# Side-chain replacements in a minibinder against a DUF3347 protein

The target was a DUF3347 domain-containing protein from Bacteriovoracales: MDHSKMDHSKMDHSKMKHGKMDKMSKKGGRKSLSEGTKKSVVNALEANEELHNSFFKYDGKKVEAAAKKLKEAIDGIEDSEVSKLLKFSKAKLGQIKASNSRDDNNQNYHLVSMALIHVVNTYDVGEKYNAYSCPMVKKKWVQNSKKMAKVHNPYAPNMPHCGSKDTNH

The starting binder had 71 residues: DESEQLARDMREFLIELMKDLAREIEEADDREEAEREARDEIDDLLTFVPPSLRDEIRRAFRRMLRELRRR

Predicted structure:
């Protein structure tokens, strides 16, 4: 019983054939995801770009709103393994509030970011996203390296370029 | 080496997670329920951890709970 919903009109299987095991092949040492799961994870990483960005001209209401968008994007991820990995992150995103201090929101975002780093390092989500860290603040984040060539540290607004790129996807 | 880095990153994540869970347990109204929820979260994430690391993380979690009970 073959899947005919590999999307659509144009099947890369050509059809899907049935080289289904080829979809599970690693690329660059990372696990493959189904096309639908990859789209939903990339959608979550795009929502994370907005949240990352909201820390620079820090406005707690914008930070909270972007955190909600990321939480909703994670809800849209259909793969049970990735969803389980990010379950804790959804809880922490719900704790990012305009009423919190920036330090509390930084810490919650750091915990979210560590889970996202595991995702981008384990699964092939493309080559736009890399892990970053700063030893001064001892926190990590995910950044779109194609849009932002320089380090953009969301935790240290006085030193926004403090840190280093830890991966090269 | 990427495999080693991934394991080190997951270990670091679980350690930070346990620190956060300890604060949640200390602040909880129902401490037994909070400990149970924390255990469930750790167990979920241990499915992503190599077997060689699982016992280490379980021992660290039990030690954390013991220290919380003693303050």
């Amino acid at each position: 019983m073959d899947h005919s919903k590999m999307d659509h009109s144009k099947m890369d299987h050509s059809k899907m054939k049935h080289g289904k095991m080829d979809k599970m092949s690693k690329k660059g040492g990372r696990k493959s995801l189904s096309e639908g799961t990859k789209k939903s994870v990339v959608n979550a990483l795009e929502a994370n770009e907005e949240l990352h960005n909201s820390f620079f001209k820090y406005d707690g209401k914008k930070v909270e709103a972007a955190a909600k968008k990321l939480k909703e994007a994670i809800d849209g991820i259909e793969d049970s393994e990735v969803s389980k990995l990010l379950k804790f992150s959804k809880a922490k995103l719900g704790q990012i509030k305009a009423s919190n201090s920036r330090d509390d929101n930084n810490q919650n975002y750091h915990l979210v970011s560590m889970a996202l780093i595991h995702v981008v390092n384990t699964y092939d989500v493309g080559e736009k996203y890399n892990a970053y860290s700063c030893p001064m603040v001892k926190k990590k984040w995910v950044q779109n390296s194609k849009k932002m060539a320089k380090v953009h540290n969301p935790y240290a607004p006085n030193m926004p370029h403090c840190g280093s790129k830890d991966t090269n996807h | 080496d990427e495999s080693e880095q991934l394991a080190r990153d997951m270990r670091e994540f679980l350690i930070e997670l346990m620190k956060d869970l300890a604060r949640e347990i200390e602040e909880a109204d129902d401490r037994e329920e909070a400990e149970r929820e924390a255990r469930d979260e750790i167990d979920d994430l241990l499915t992503f951890v190599p077997p060689s690391l699982r016992d280490e993380i379980r021992r660290a979690f039990r030690r954390m709970l013991r220290e919380l009970r003693r303050r």

The site was largely helical. One target segment presented Leu85 and Phe88 among Lys84, Lys87 and Lys92. Another presented Leu111, Met114, Ala115 and His118, with Lys138 and Lys140 on a nearby strand. The binder met this mixture of nonpolar surface and positive charge with its first two helices.

All structures, and all judgements of whether binding rose, fell or held, were computed rather than measured. Each mutant was made from, and compared with, the best design so far, called the parent sequence.

## 1. Binder positions 44 and 48

Glycine in place of Asp44, with leucine in place of Phe48, was predicted to render the binder far less potent. In the parent, these second-helix residues had respectively formed a salt bridge with target Lys87 and rested against target Glu81, Lys84 and Leu85. The mutant could not be placed reliably. Lost charge, lost aromatic surface or glycine's tendency to destabilize helices could each have contributed.

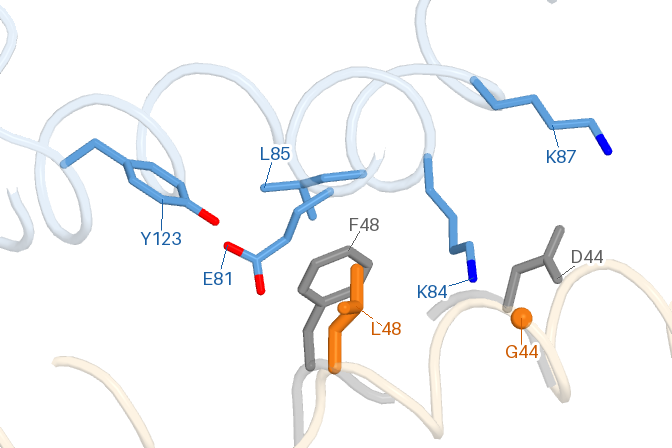
Gly44 and Leu48 overlaid on the parent's pose near target Glu81, Lys84, Leu85 and Lys87, with old side chains gray, new ones orange and target residues blue. Throughout, dashed lines are the polar contacts of just the one model drawn; the text counts only contacts that most of the models share.

## 2. Binder position 44

With asparagine in place of Asp44, the modelled interface became far weaker, and no dependable binding geometry emerged. Asparagine is about the size of aspartate but neutral, which suggested that the charge paired with target Lys87 mattered in this parent.

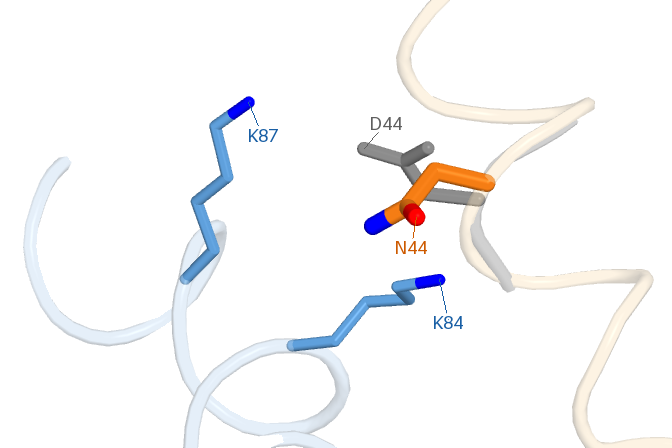
Asparagine in place of Asp44, overlaid on the parent's pose beside target Lys84 and Lys87.

## 3. Binder positions 6 and 16

The mutant with valine in place of Leu6 and aspartate in place of Glu16 showed greatly reduced predicted binding. On the first helix, Leu6 had lain against target Asn121, and Glu16 against target Met114. The mutant's position was uncertain. Both new residues are shorter and less suited to helices, so either might have been responsible.

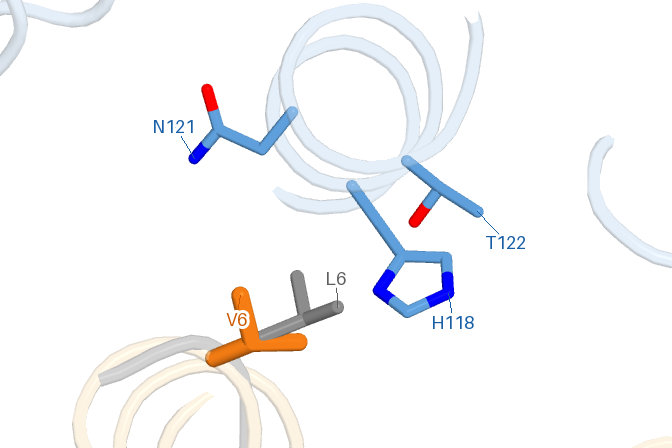
Valine in place of Leu6, overlaid on the parent's pose near target His118, Asn121 and Thr122.

## 4. Binder position 45

With phenylalanine in place of Leu45, predicted engagement with the target faded sharply. The leucine had met target Leu85 from the second helix, whereas the mutant yielded no trustworthy complex. Since both side chains are nonpolar, the ring's bulk or shape was the likelier difficulty.

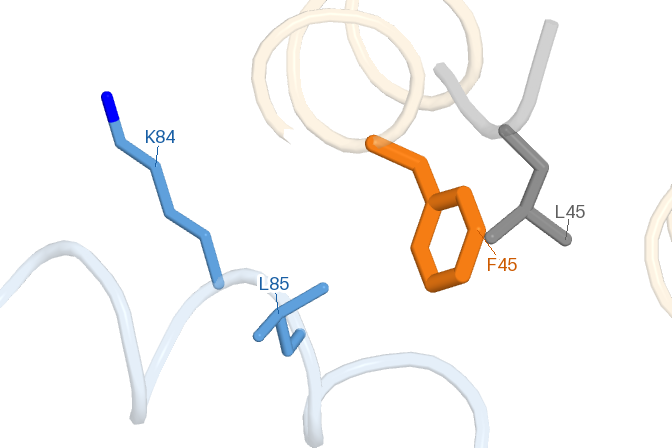
Phenylalanine in place of Leu45, with target Lys84 and Leu85.

## 5. Binder position 12

Provided tryptophan stood in place of Glu12, the binder's hold was expected to tighten greatly. The glutamate had touched target Met114 and formed a salt bridge with target Lys140. Tryptophan lay against both and also reached target Lys138. Its broad ring probably gained more from methionine and the lysines' hydrocarbon stems than the ion pair had supplied.

The binder also shifted, so that its Thr47 gained a hydrogen bond to target Lys84 and its Glu16 left target Met114. This mutant became the parent sequence.

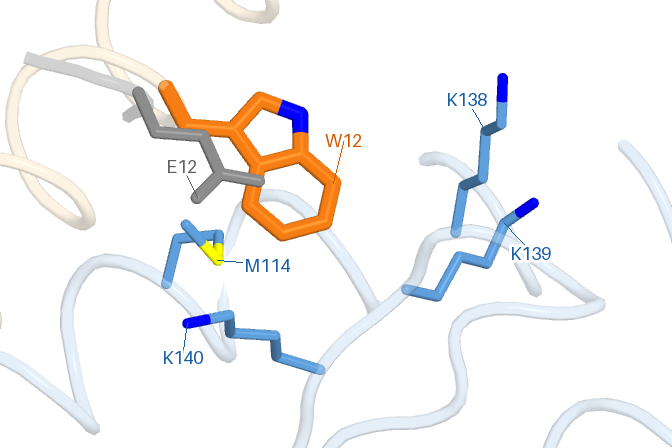
Tryptophan in place of Glu12, with target Met114, Lys138 and Lys140.

## 6. Binder positions 6 and 41

Phenylalanine in place of Leu6, with leucine in place of Glu41, rendered the binder far less potent in the prediction. The original residues had contacted target Asn121 and Phe88, respectively. No credible arrangement was found for the mutant, so the contacts could not show which replacement did the harm.

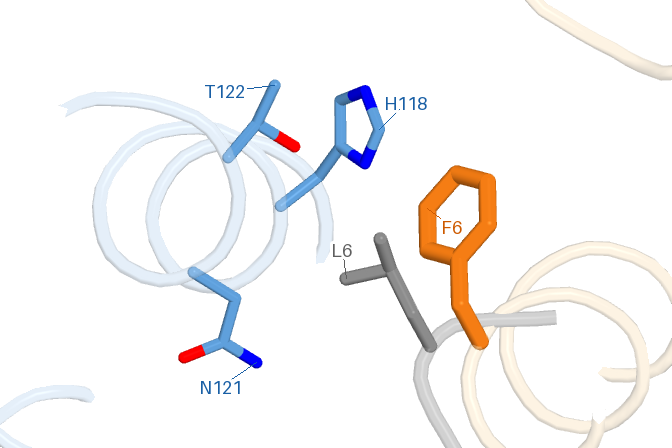
Phenylalanine in place of Leu6, with target His118, Asn121 and Thr122.

## 7. Binder position 13

With tryptophan in place of Phe13, the computed interface became much weaker. The phenylalanine had sat against target Leu111, Met114 and Ala115. Tryptophan kept the last two, reached target Leu85 and formed a hydrogen bond to the backbone of Leu111. These contacts did not explain the loss, although the larger ring may have fitted poorly between the helices.

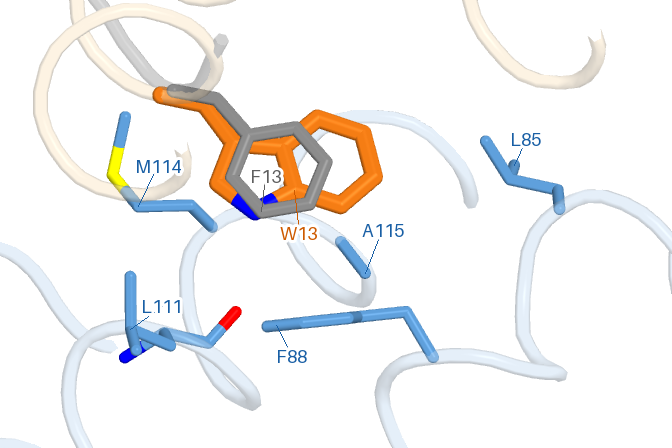
Tryptophan in place of Phe13, among target Leu85, Phe88, Leu111, Met114 and Ala115.

## 8. Binder positions 41 and 45

The mutant with alanine in place of Glu41 and lysine in place of Leu45 showed much poorer predicted binding. The parent's residues had met target Phe88 and Leu85, respectively. The mutant sat differently, with Lys45 against target His118 and Ala41 just grazing it. A positive charge may have been unwelcome beside Leu85 and the target's lysines, but its effect was not isolated.

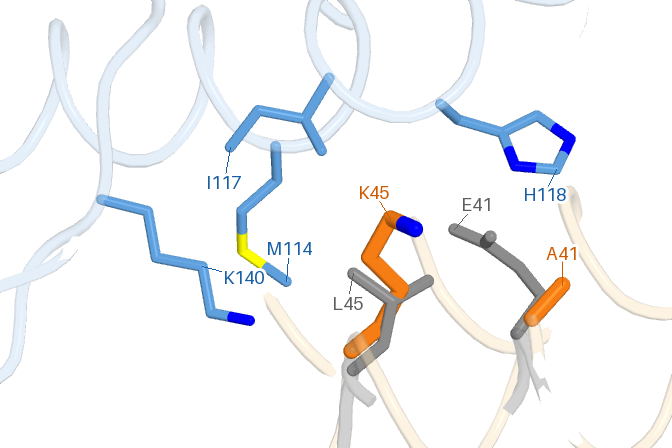
Ala41 and Lys45 with target Met114, Ile117, His118 and Lys140, the parent binder being overlaid on the new pose.

## 9. Binder positions 9 and 24

With histidine in place of Asp9 and glutamine in place of Glu24, modelled engagement intensified. The two acids had formed salt bridges with target Lys140 and Lys92, respectively. In a shifted pose, His9 hydrogen-bonded to target Lys140 and the backbone of target Met114, and lay against both residues and Ile117. Gln24 only brushed Lys92.

Histidine's combination of a flat ring and polar nitrogens plausibly suited this mixed surface, though neither replacement was tested alone. Both joined Trp12 in the parent sequence.

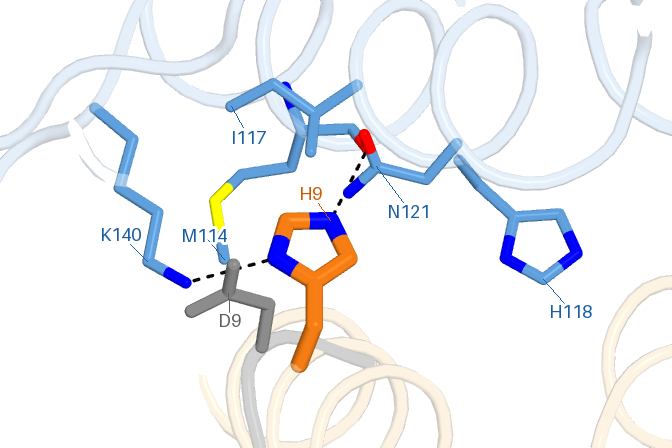
Histidine in place of Asp9, with target Met114, Ile117, His118 and Lys140.

## 10. Binder positions 13 and 23

Given threonine in place of Phe13 and aspartate in place of Arg23, the binder's hold was predicted to loosen severely. Arg23 had stood near the like charge of target Lys92, so an acid there might have relieved repulsion. However, threonine could hardly have matched the ring's coverage of target Leu111, Met114 and Ala115. That seemed the likelier cause, but there was no reliable complex to inspect.

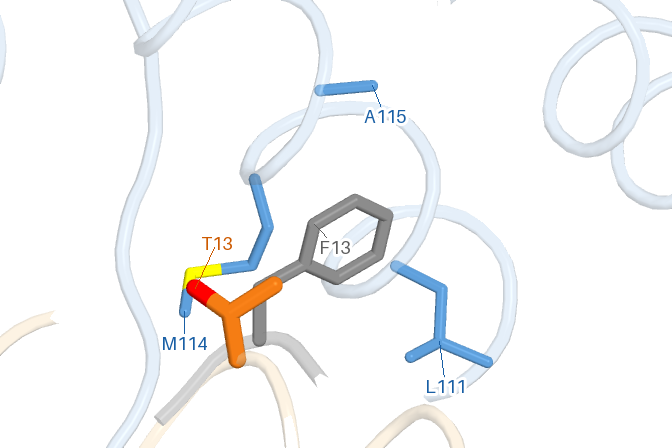
Threonine in place of Phe13, overlaid on the parent's pose near target Leu111, Met114 and Ala115.

## 11. Binder positions 10 and 48

Histidine in place of Met10, with serine in place of Phe48, was computed to make the binder far less potent. Met10 had leaned on target His118, while Phe48 had covered target Glu81, Lys84 and Leu85. Both replacements traded nonpolar surface for polar groups, perhaps explaining why the mutant had no well-defined placement.

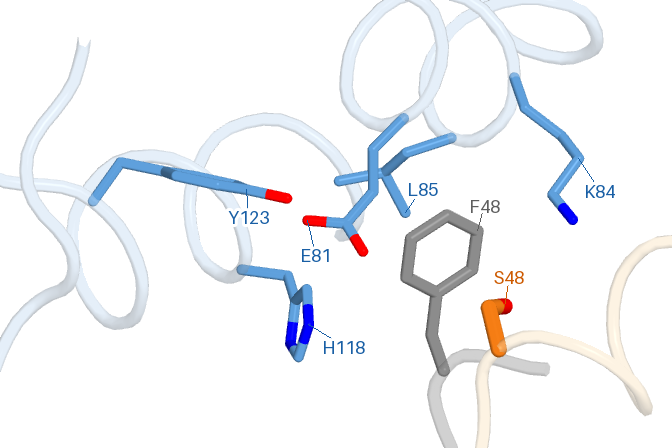
Serine in place of Phe48, overlaid on the parent's pose near target Glu81, Lys84 and Leu85.

## 12. Binder positions 47 and 48

With glutamine in place of Thr47 and methionine in place of Phe48, the predicted interface became weaker. Gln47 scarcely reached target Lys84, to which threonine had hydrogen-bonded, while Met48 retained the ring's partners. As the binder shifted, its Asp20 met target Phe88, its Arg23 left target Lys92, and its His9 lost packing against target Lys140. The missing hydrogen bond or methionine's greater flexibility could have accounted for the decline.

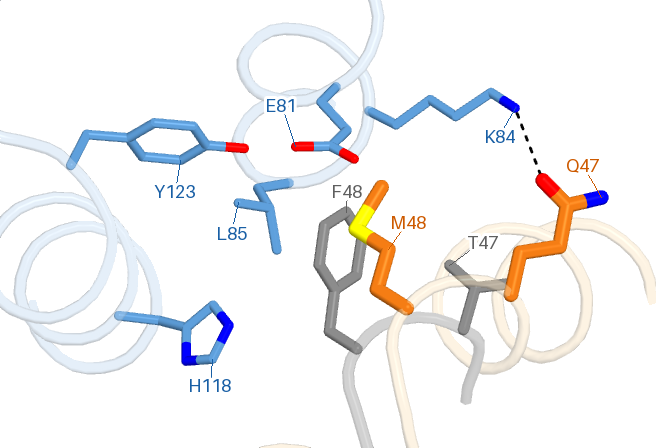
Gln47 and Met48 with target Glu81, Lys84 and Leu85.

## 13. Binder positions 16 and 17

The mutant with leucine in place of Glu16 and valine in place of Leu17 showed improved predicted binding. Glu16 had only skimmed target Gln107, His110 and Leu111, whereas Leu16 settled against target Met114. Val17 preserved the contact with target Phe88, which binder Asp20 also reached as the pose shifted.

Exchanging a little-used charge for nonpolar contact was a reasonable explanation, although the smaller valine may also have helped. Both replacements passed into the parent sequence.

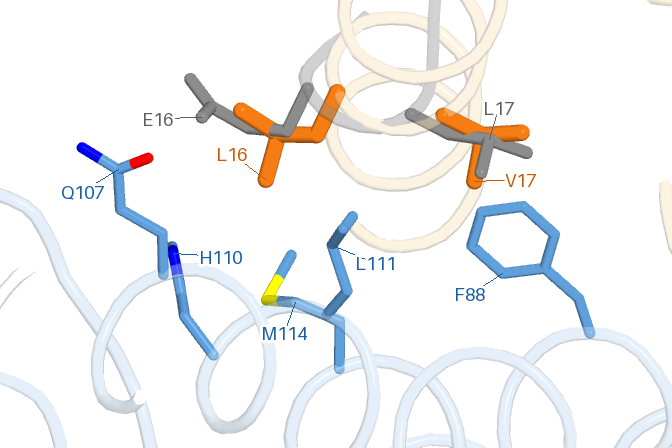
Leu16 and Val17 with target Phe88, Gln107, His110, Leu111 and Met114.

## 14. Binder positions 21 and 45

With alanine in place of both Leu21 and Leu45, computed engagement faded. Leu21 had rested on target Phe88, and Leu45 had by now only lightly touched target Leu85. Neither alanine kept a lasting contact. Binder Phe13 gained Phe88, but binder Asp20 lost it, and the hydrogen bond from Thr47 to target Lys84 disappeared. One or both leucines may thus have helped position other interface residues.

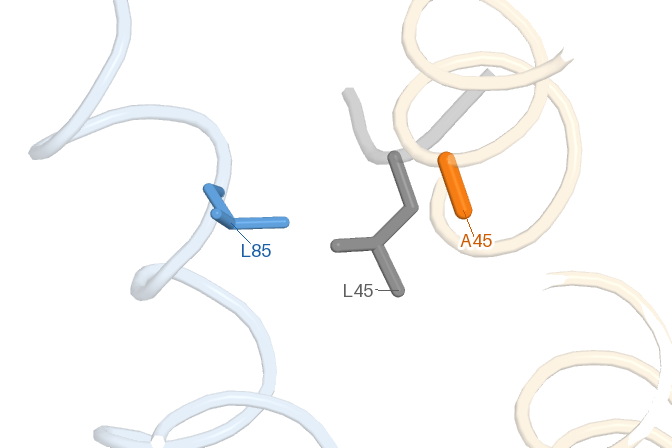
Alanine in place of Leu45, with target Leu85.

## 15. Binder positions 5 and 13

Once histidine stood in place of Gln5 and serine in place of Phe13, the binder's hold was expected to loosen greatly. The mutant's placement was unresolved. Because Gln5 had made no persistent target contact, suspicion fell on the removal of the ring from target Leu111, Met114 and Ala115, as in the Thr13 mutant.

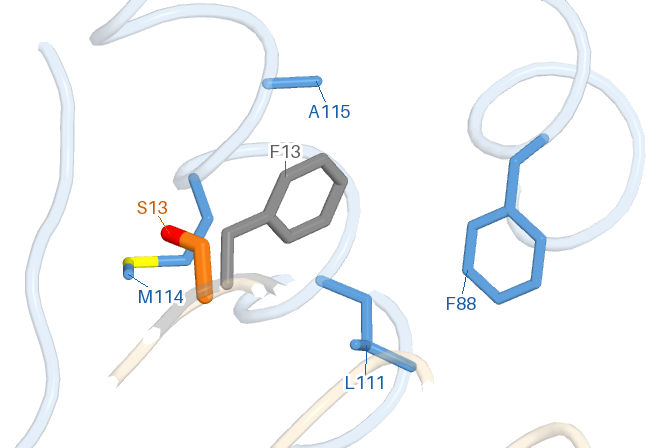
Serine in place of Phe13, overlaid on the parent's pose near target Phe88, Leu111, Met114 and Ala115.

## 16. Binder positions 2 and 41

Alanine in place of Glu2, with serine in place of Glu41, left predicted potency about the same. Position 2 lost a faint contact with target Gly29, and Ser41 hardly reached target Phe88, on which glutamate had rested. Binder Asp44 also lost its salt bridge with target Lys87, suggesting that this pairing was not indispensable in every setting. The parent sequence was retained.

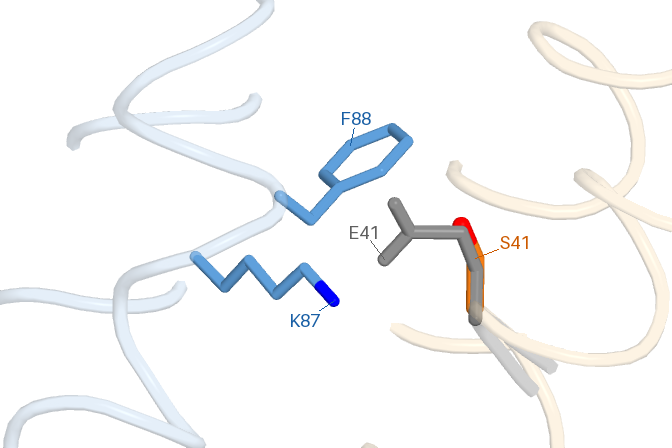
Serine in place of Glu41, with target Lys87 and Phe88.

## 17. Binder positions 20 and 48

With methionine in place of Asp20 and aspartate in place of Phe48, the modelled interface became far weaker. Asp20 had paired with target Lys92 and touched target Phe88 and Leu111. Methionine could not form that salt bridge, and Asp48 put an acid where a ring had met target Glu81 and Leu85. Either might explain the absence of a convincing complex.

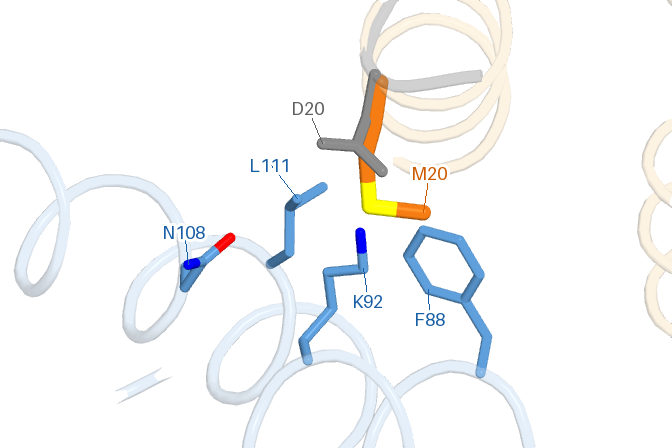
Methionine in place of Asp20, overlaid on the parent's pose near target Phe88, Lys92 and Leu111.

## 18. Binder positions 9 and 44

The mutant with phenylalanine in place of His9 and tryptophan in place of Asp44 showed sharply reduced predicted binding. Phenylalanine lacked the nitrogens for histidine's hydrogen bonds to target Met114 and Lys140. Tryptophan brought uncharged bulk where aspartate had touched target Lys84 and paired with Lys87. The mutant's geometry was uncertain, and the two effects could not be separated.

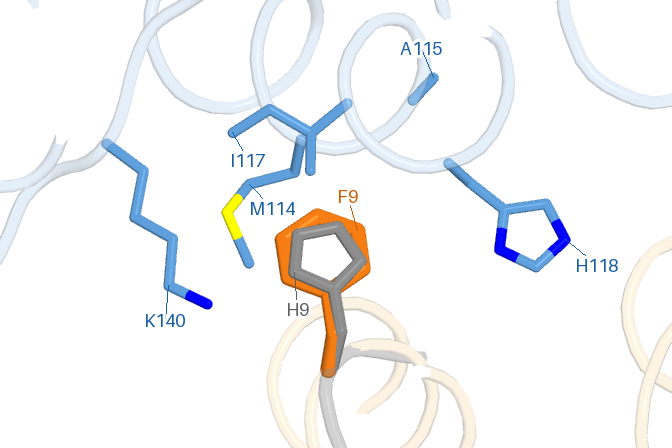
Phenylalanine in place of His9, overlaid on the parent's pose near target Met114, Ile117, His118 and Lys140.

## What the target wanted from a binder

The best design was mutant 13, which carried His9, Trp12, Leu16, Val17 and Gln24 and was predicted to bind far better than the start: DESEQLARHMRWFLILVMKDLARQIEEADDREEAEREARDEIDDLLTFVPPSLRDEIRRAFRRMLRELRRR

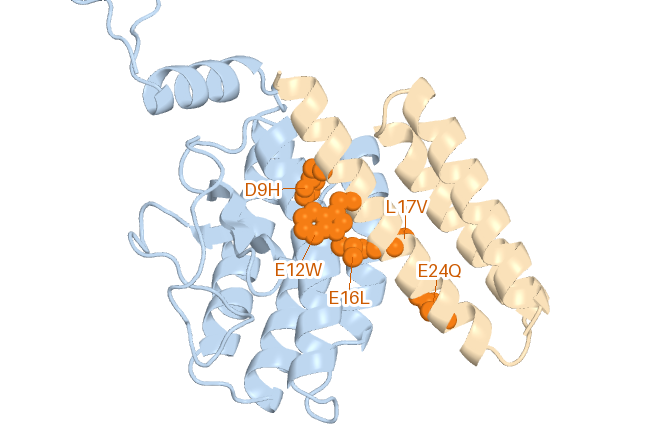
The final complex, with the target pale blue, the binder pale orange and side chains that differ from the start as orange spheres.

The predictions favored a first helix that surrounded target Met114. This involved a hydrogen-bonding ring at binder position 9, a broad aromatic at 12 reaching the strand lysines, phenylalanine at 13 and an aliphatic residue at 16. Only Trp12 was shown to help on its own. Binder Val17 and Leu21 covered target Phe88, Asp20 paired with target Lys92, and Leu6 and Met10 met target Asn121 and His118.

On the second helix, the predictions favored keeping Asp44 near target Lys87, Thr47 hydrogen-bonded to target Lys84, and Leu45 and Phe48 near target Leu85. The evidence for positions 47 and 48 came only from paired replacements. Positions 2 and 41 tolerated alanine and serine together.

The clearest changes to avoid were enlarging Phe13 or Leu45 and neutralizing Asp44. Mutants with small polar residues at 13 or 48 also fared very poorly. Although lysines bordered the site, the favored design gave up several salt bridges while gaining close packing and hydrogen bonds.